The target was the plasmid maintenance system killer protein from Bacillota.

Target sequence: MQIIKTKTYIKDLQKKIKNKHKKKEQETIEAIEELMIQSKNRQEVIINPLSRVYNIEKKQGNLKEIYTANINMKLRMYIKPIGEYPYKLEKIVEVELREIDDQHYGEG

Starting binder sequence: PSEEEKGLSEPQLALLEKIRETIAILENNPGSYPAKKPVSPERAKRFVKRLKEIKKELVKVKTPSAMGRVSNSLGFLLQEIKQ

Every structure and outcome described here came from computational prediction, and none was measured in an experiment.

In trial 1, the variant with p.Pro11Met and p.Gln79Trp was predicted to bind more weakly than the starting design. Binder Pro11, in helix 1, had only grazed target Leu50, Val53 and Tyr54, while binder Gln79, in helix 3, had rested against target Ile47. The variant could not be placed reliably on the target. Either larger side chain might have fitted poorly, but their effects could not be separated. The starting design remained the current lead.

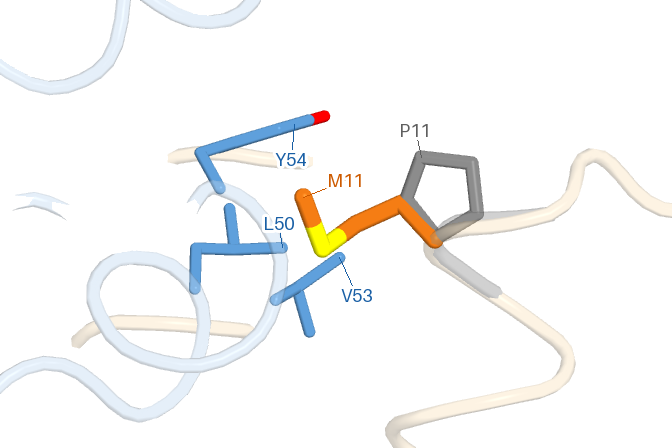
The p.Pro11Met substitution is overlaid on the earlier pose, with the old side chain in gray, the new one in orange, and target Leu50, Val53 and Tyr54 in blue. The close-ups each come from a single predicted structure, whose polar contacts are dashed; only those that persist from model to model count as bonds in the text.

In trial 2, the modelled interaction of the p.Lys18Leu variant kept about the strength of the current lead. Lys18, in binder helix 1, had no consistent partner, whereas leucine settled against target Pro49. Elsewhere, a backbone hydrogen bond between binder Ser65 and target Gln38 disappeared, perhaps cancelling the benefit of the new nonpolar contact. The substitution was not kept.

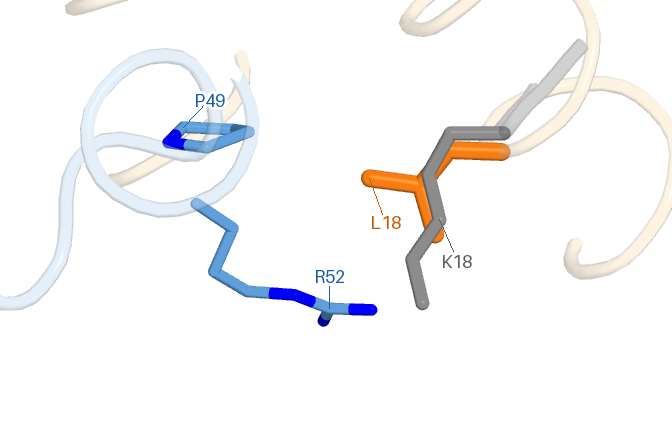
The p.Lys18Leu substitution is shown with target Pro49 and Arg52.

When the binder carried p.Pro11Lys and p.Pro64Arg in trial 3, its predicted affinity fell. Both prolines had made only glancing contact, with Pro64 in helix 3 brushing target Glu34. An arginine might in principle pair with that glutamate, but no dependable pose emerged to support the idea. Each substitution traded a rigid ring for a flexible, charged chain, and both were dropped.

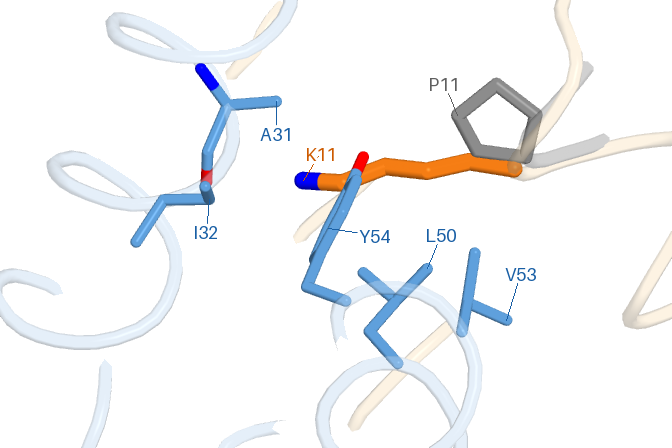
The p.Pro11Lys substitution is overlaid on the earlier pose beside target Ala31, Ile32, Leu50, Val53 and Tyr54.

What p.Arg69His and p.Leu74Gln did in trial 4 was reduce predicted binding. In binder helix 3, Arg69 had formed a backbone hydrogen bond with target Gln38, and Leu74 had lain against target Pro49. The variant's placement was uncertain. Polar glutamine may have been a poor partner for the nonpolar proline ring, although the histidine could also have been responsible. Neither was retained.

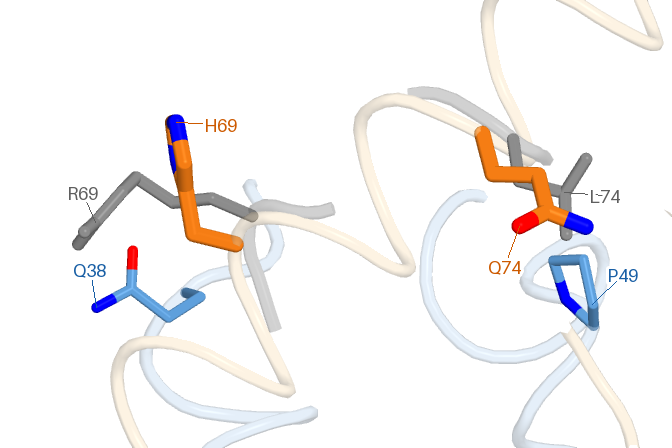
The p.Arg69His and p.Leu74Gln substitutions are shown with target Gln38 and Pro49.

Trial 5 changed the binder by p.Leu15Met, and predicted binding was impaired. Leu15, in helix 1, had nestled against target Pro49 and Leu50, but methionine left no reliable arrangement of the complex. Since both residues are hydrophobic, the branched shape of leucine probably mattered here. The current lead kept Leu15.

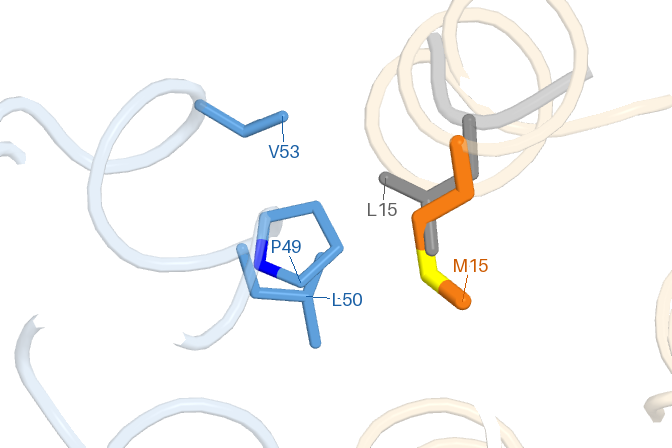
The p.Leu15Met substitution is shown with target Pro49, Leu50 and Val53.

In trial 6, the variant with p.Gly68Val and p.Gly75Phe was predicted to bind more strongly than the current lead. Both helix 3 glycines had scarcely reached the target. Binder Val68 now sat against target Ala31, Glu34, Leu35 and Gln38, and binder Phe75 covered target Glu44, Ile47 and Pro49. Binder Pro64 also gained packing against target Glu30 and Ala31, although binder Ser65 lost its backbone hydrogen bond to target Gln38 and binder Phe76 left target Glu44. The added side chains plausibly filled space that glycine had left empty, but neither could be credited alone. This variant became the current lead.

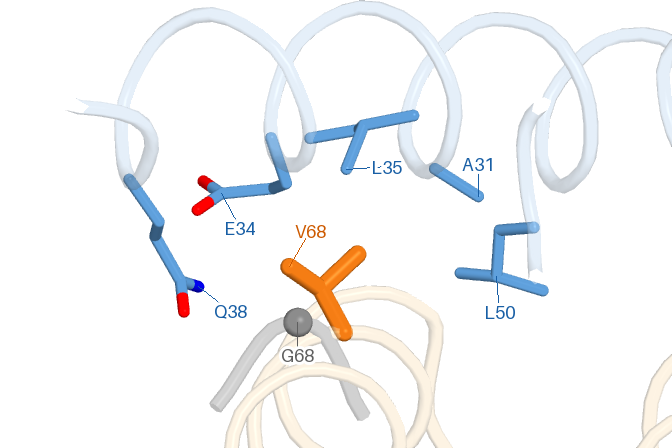
The p.Gly68Val substitution is shown with target Ala31, Glu34, Leu35, Gln38 and Leu50.

In trial 7, the modelled interaction of the variant with p.Ser71Val and p.Phe75Thr lost strength against the current lead. Ser71, in binder helix 3, had hydrogen-bonded to target Asn48 and touched Leu50. The binder now adopted a different pose, with its Val71 against target Leu50, Val53 and Tyr54. Its Thr75 left the phenylalanine's patch for target Ala31, Glu34 and Leu35, making a backbone hydrogen bond to Gln38. Losing both the serine hydroxyl and the aromatic ring may have undermined the earlier arrangement. The pair was discarded.

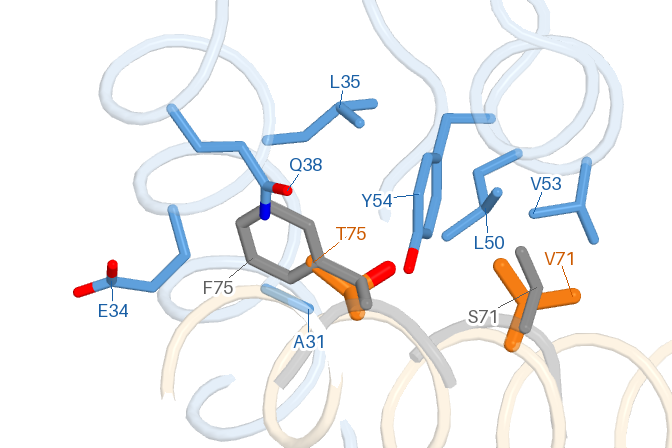
The p.Phe75Thr and p.Ser71Val substitutions are shown with the old binder overlaid on the new pose, beside target Ala31, Glu34, Leu35, Gln38, Leu50, Val53 and Tyr54.

When the binder carried p.Pro11Leu in trial 8, its predicted affinity fell sharply. In the current lead, binder Pro11 had come to rest against target Val53 and Tyr54. Leucine gave no trustworthy pose, suggesting that hydrophobicity could not replace proline's compact ring or its constraint on the backbone. Proline stayed.

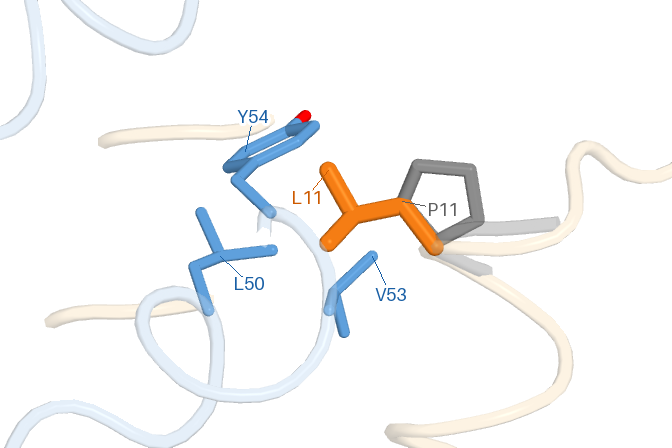
The p.Pro11Leu substitution is overlaid on the earlier pose beside target Leu50, Val53 and Tyr54.

What p.Met67Leu did in trial 9 was greatly improve predicted binding. Both the old and new side chains in binder helix 3 leaned on target Leu50, and the backbone hydrogen bond between binder Ser65 and target Gln38 returned. The less flexible leucine may have seated the helix better, though the contacts did not fully explain so large a gain. This variant became the current lead.

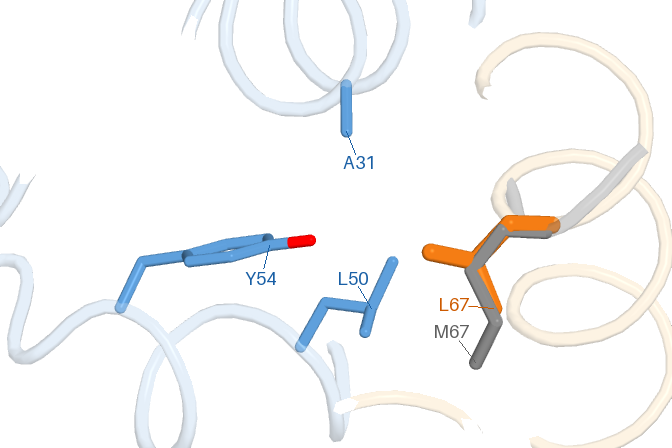
The p.Met67Leu substitution is shown with target Ala31, Leu50 and Tyr54.

Trial 10 changed the binder by p.Ser71Gly, and a severe impairment of predicted binding followed. Serine's hydrogen bond to target Asn48 and its packing against Leu50 dwindled to faint contact. Binder Ser65 also lost its packing against target Glu34 and its hydrogen bonds to Gln38. Glycine lacks a hydroxyl and tends to loosen helices, which could explain why the damage spread. Ser71 was retained.

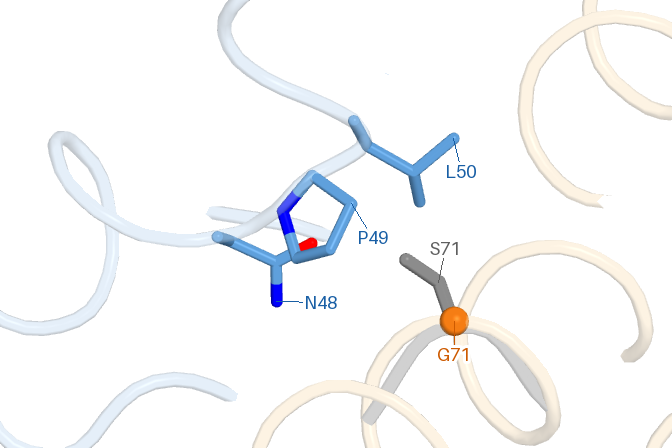
The p.Ser71Gly substitution is shown with target Asn48, Pro49 and Leu50.

In trial 11, the p.Asn72Lys variant was predicted to hold the target more weakly than the current lead. Asn72, in binder helix 3, had hydrogen-bonded to both target Gln38 and the target loop residue Asn48. Lysine bonded only to the backbone of Gln38. A short amide that both donates and accepts hydrogen bonds seemed better suited to bridging these residues than a long chain that only donates, and Asn72 stayed.

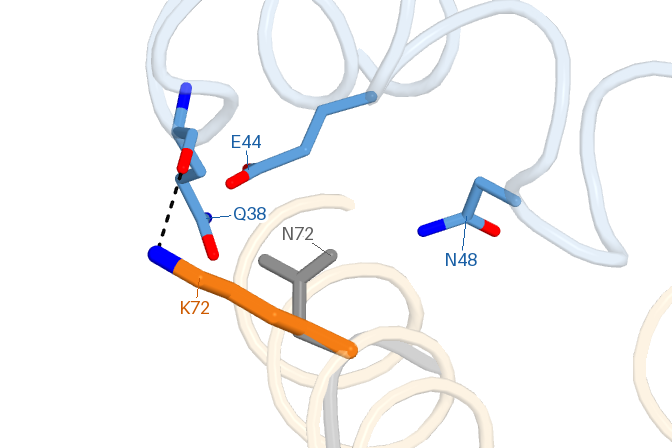
The p.Asn72Lys substitution is shown with target Gln38, Glu44 and Asn48.

In trial 12, the modelled interaction of the p.Ser65Glu variant lost a great deal of strength. Ser65, in binder helix 3, had lain against target Glu34 while hydrogen-bonding to Gln38. The variant had no well-defined position on the target. A longer, negatively charged side chain could have repelled Glu34 and disturbed those bonds. The substitution was dropped.

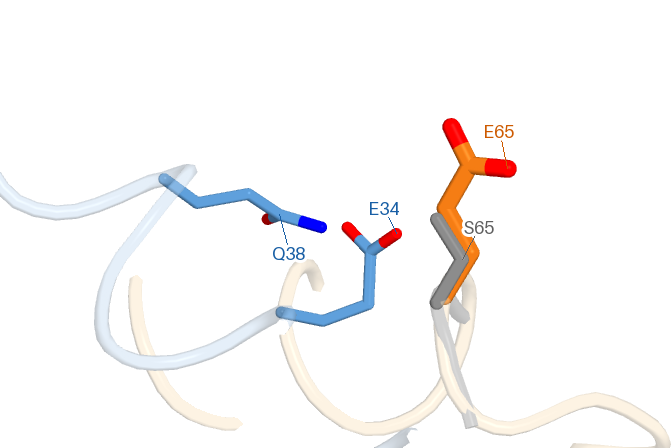
The p.Ser65Glu substitution is overlaid on the earlier pose beside target Glu34 and Gln38.

When the binder carried p.Leu15Tyr in trial 13, its computed affinity dropped steeply. Leucine's fit against target Pro49 and Leu50 gave way to an uncertain pose. Together with the methionine result, this suggested a site matched to leucine's size and branching, with little tolerance for a longer chain or a ring. The current lead was unchanged.

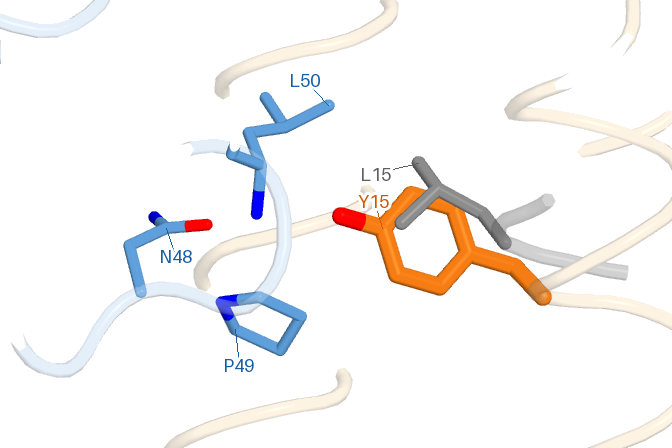
The p.Leu15Tyr substitution is shown with target Asn48, Pro49 and Leu50.

What p.Pro11Trp did in trial 14 was greatly reduce predicted binding. With a bulky indole replacing the proline that had met target Val53 and Tyr54, the binder could not be positioned reliably. Like leucine, and the paired trials involving methionine and lysine, this was consistent with a need for a small, rigid residue. Pro11 again stayed.

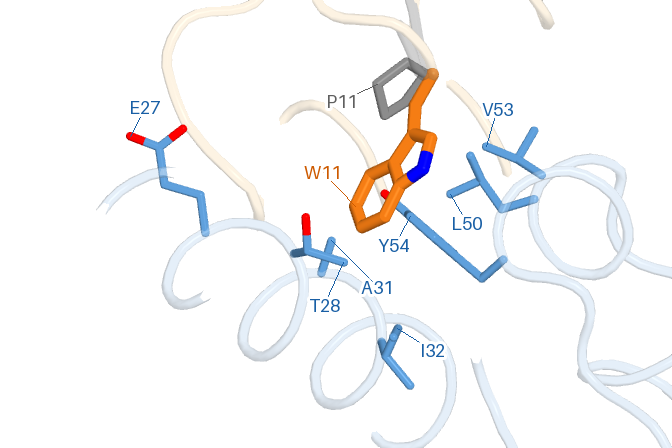
The p.Pro11Trp substitution is overlaid on the earlier pose beside target Glu27, Thr28, Ala31, Ile32, Leu50, Val53 and Tyr54.

Trial 15 changed the binder by p.Phe75Trp, and predicted binding suffered. Tryptophan kept phenylalanine's contacts with target Ile47 and Pro49 but lost the one with Glu44. The larger ring system may have been unable to lie across the whole patch, and it was not carried forward.

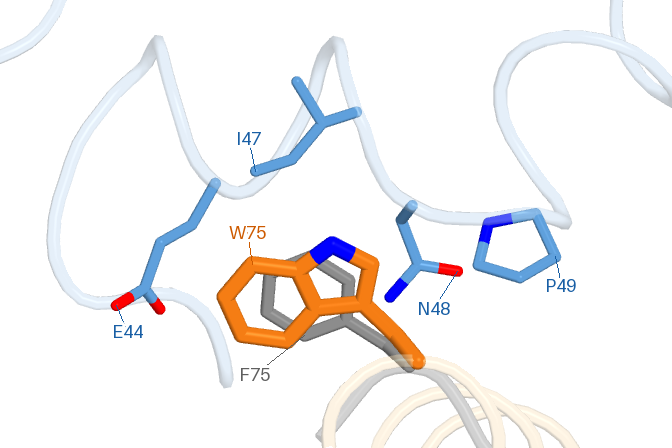
The p.Phe75Trp substitution is shown with target Glu44, Ile47, Asn48 and Pro49.

In trial 16, the p.Val68Phe variant was predicted to bind far more weakly than the current lead. Phenylalanine still met target Leu35 and Gln38 but lost valine's contacts with Ala31 and Glu34. Binder Pro64 exchanged target Glu27 for Glu34, binder Pro11 left target Val53, and binder Ser65 lost its backbone hydrogen bond to target Gln38. Such scattered changes suggested that an oversized ring had nudged the binder out of place. Val68 was kept.

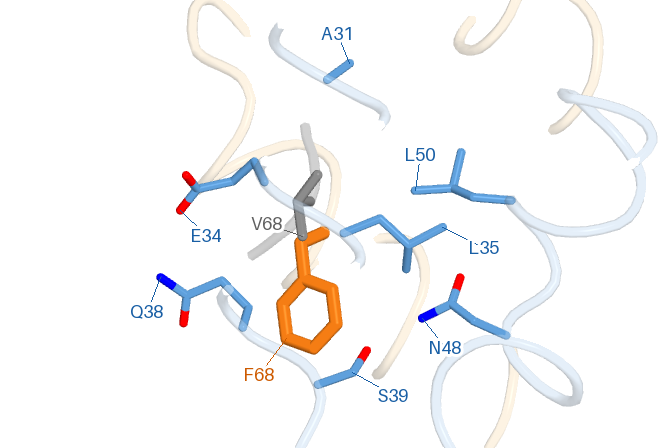
The p.Val68Phe substitution is shown with target Ala31, Glu34, Leu35, Gln38, Ser39, Asn48 and Leu50.

In trial 17, the modelled interaction of the p.Phe75Met variant gained a great deal of strength over the current lead. Methionine preserved the packing against target Glu44, Ile47 and Pro49 and extended it to Asn48, while binder Gln79 regained contact with target Ile47. A flexible chain probably followed this surface more closely than either aromatic residue, with a reach that glycine and threonine lacked. The substitution was kept.

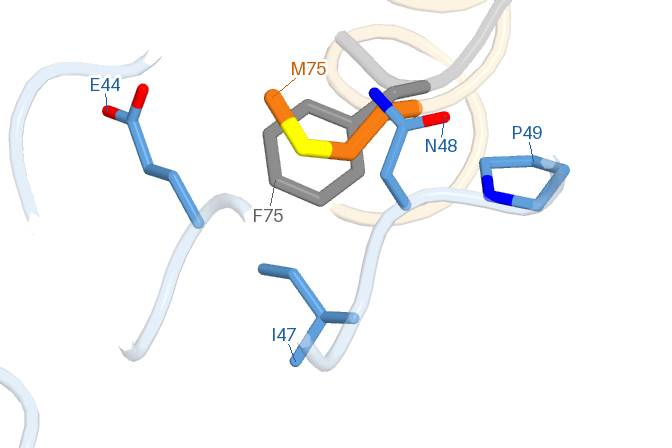
The p.Phe75Met substitution is shown with target Glu44, Ile47, Asn48 and Pro49.

That variant was the best design overall. It differed from the start by p.Met67Leu, p.Gly68Val and p.Gly75Met, and was predicted to bind far better, with a confidently modelled interface.

Final binder sequence: PSEEEKGLSEPQLALLEKIRETIAILENNPGSYPAKKPVSPERAKRFVKRLKEIKKELVKVKTPSALVRVSNSLMFLLQEIKQ

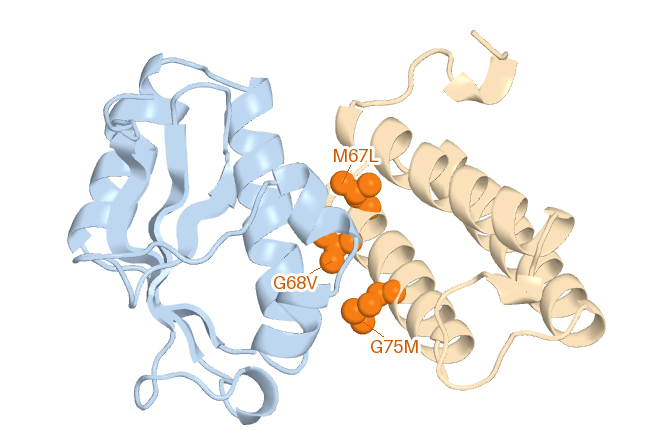
The whole final complex is shown with the target in pale blue, the binder in pale orange, and the side chains that differ from the start as orange spheres.

The predictions favored nonpolar side chains of moderate size along binder helix 3: leucine at 67 against target Leu50, compact valine at 68 against target Ala31, Glu34, Leu35 and Gln38, and flexible methionine at 75 across target Glu44, Ile47, Asn48 and Pro49. Binder Pro64, Leu74 and Gln79 added packing around them. Short polar side chains were favored in between, with binder Ser65 hydrogen-bonding to target Gln38, binder Ser71 to target Asn48, and binder Asn72 to both.

On binder helix 1, the predictions favored proline at 11 against target Tyr54 and leucine at 15 against target Pro49 and Leu50. Binder Ala14 also touched target Val53, and binder Glu10 formed a salt bridge with target Lys24, though neither position was varied.

The changes to avoid in the binder, by these predictions, were larger residues at 11 and 15, phenylalanine at 68, tryptophan at 75, glycine at 71, and long charged chains such as glutamate at 65 or lysine at 72. Local shape seemed to count for more than hydrophobicity alone, since leucine was favored over methionine at 15 and 67, yet methionine was the best residue tried at 75.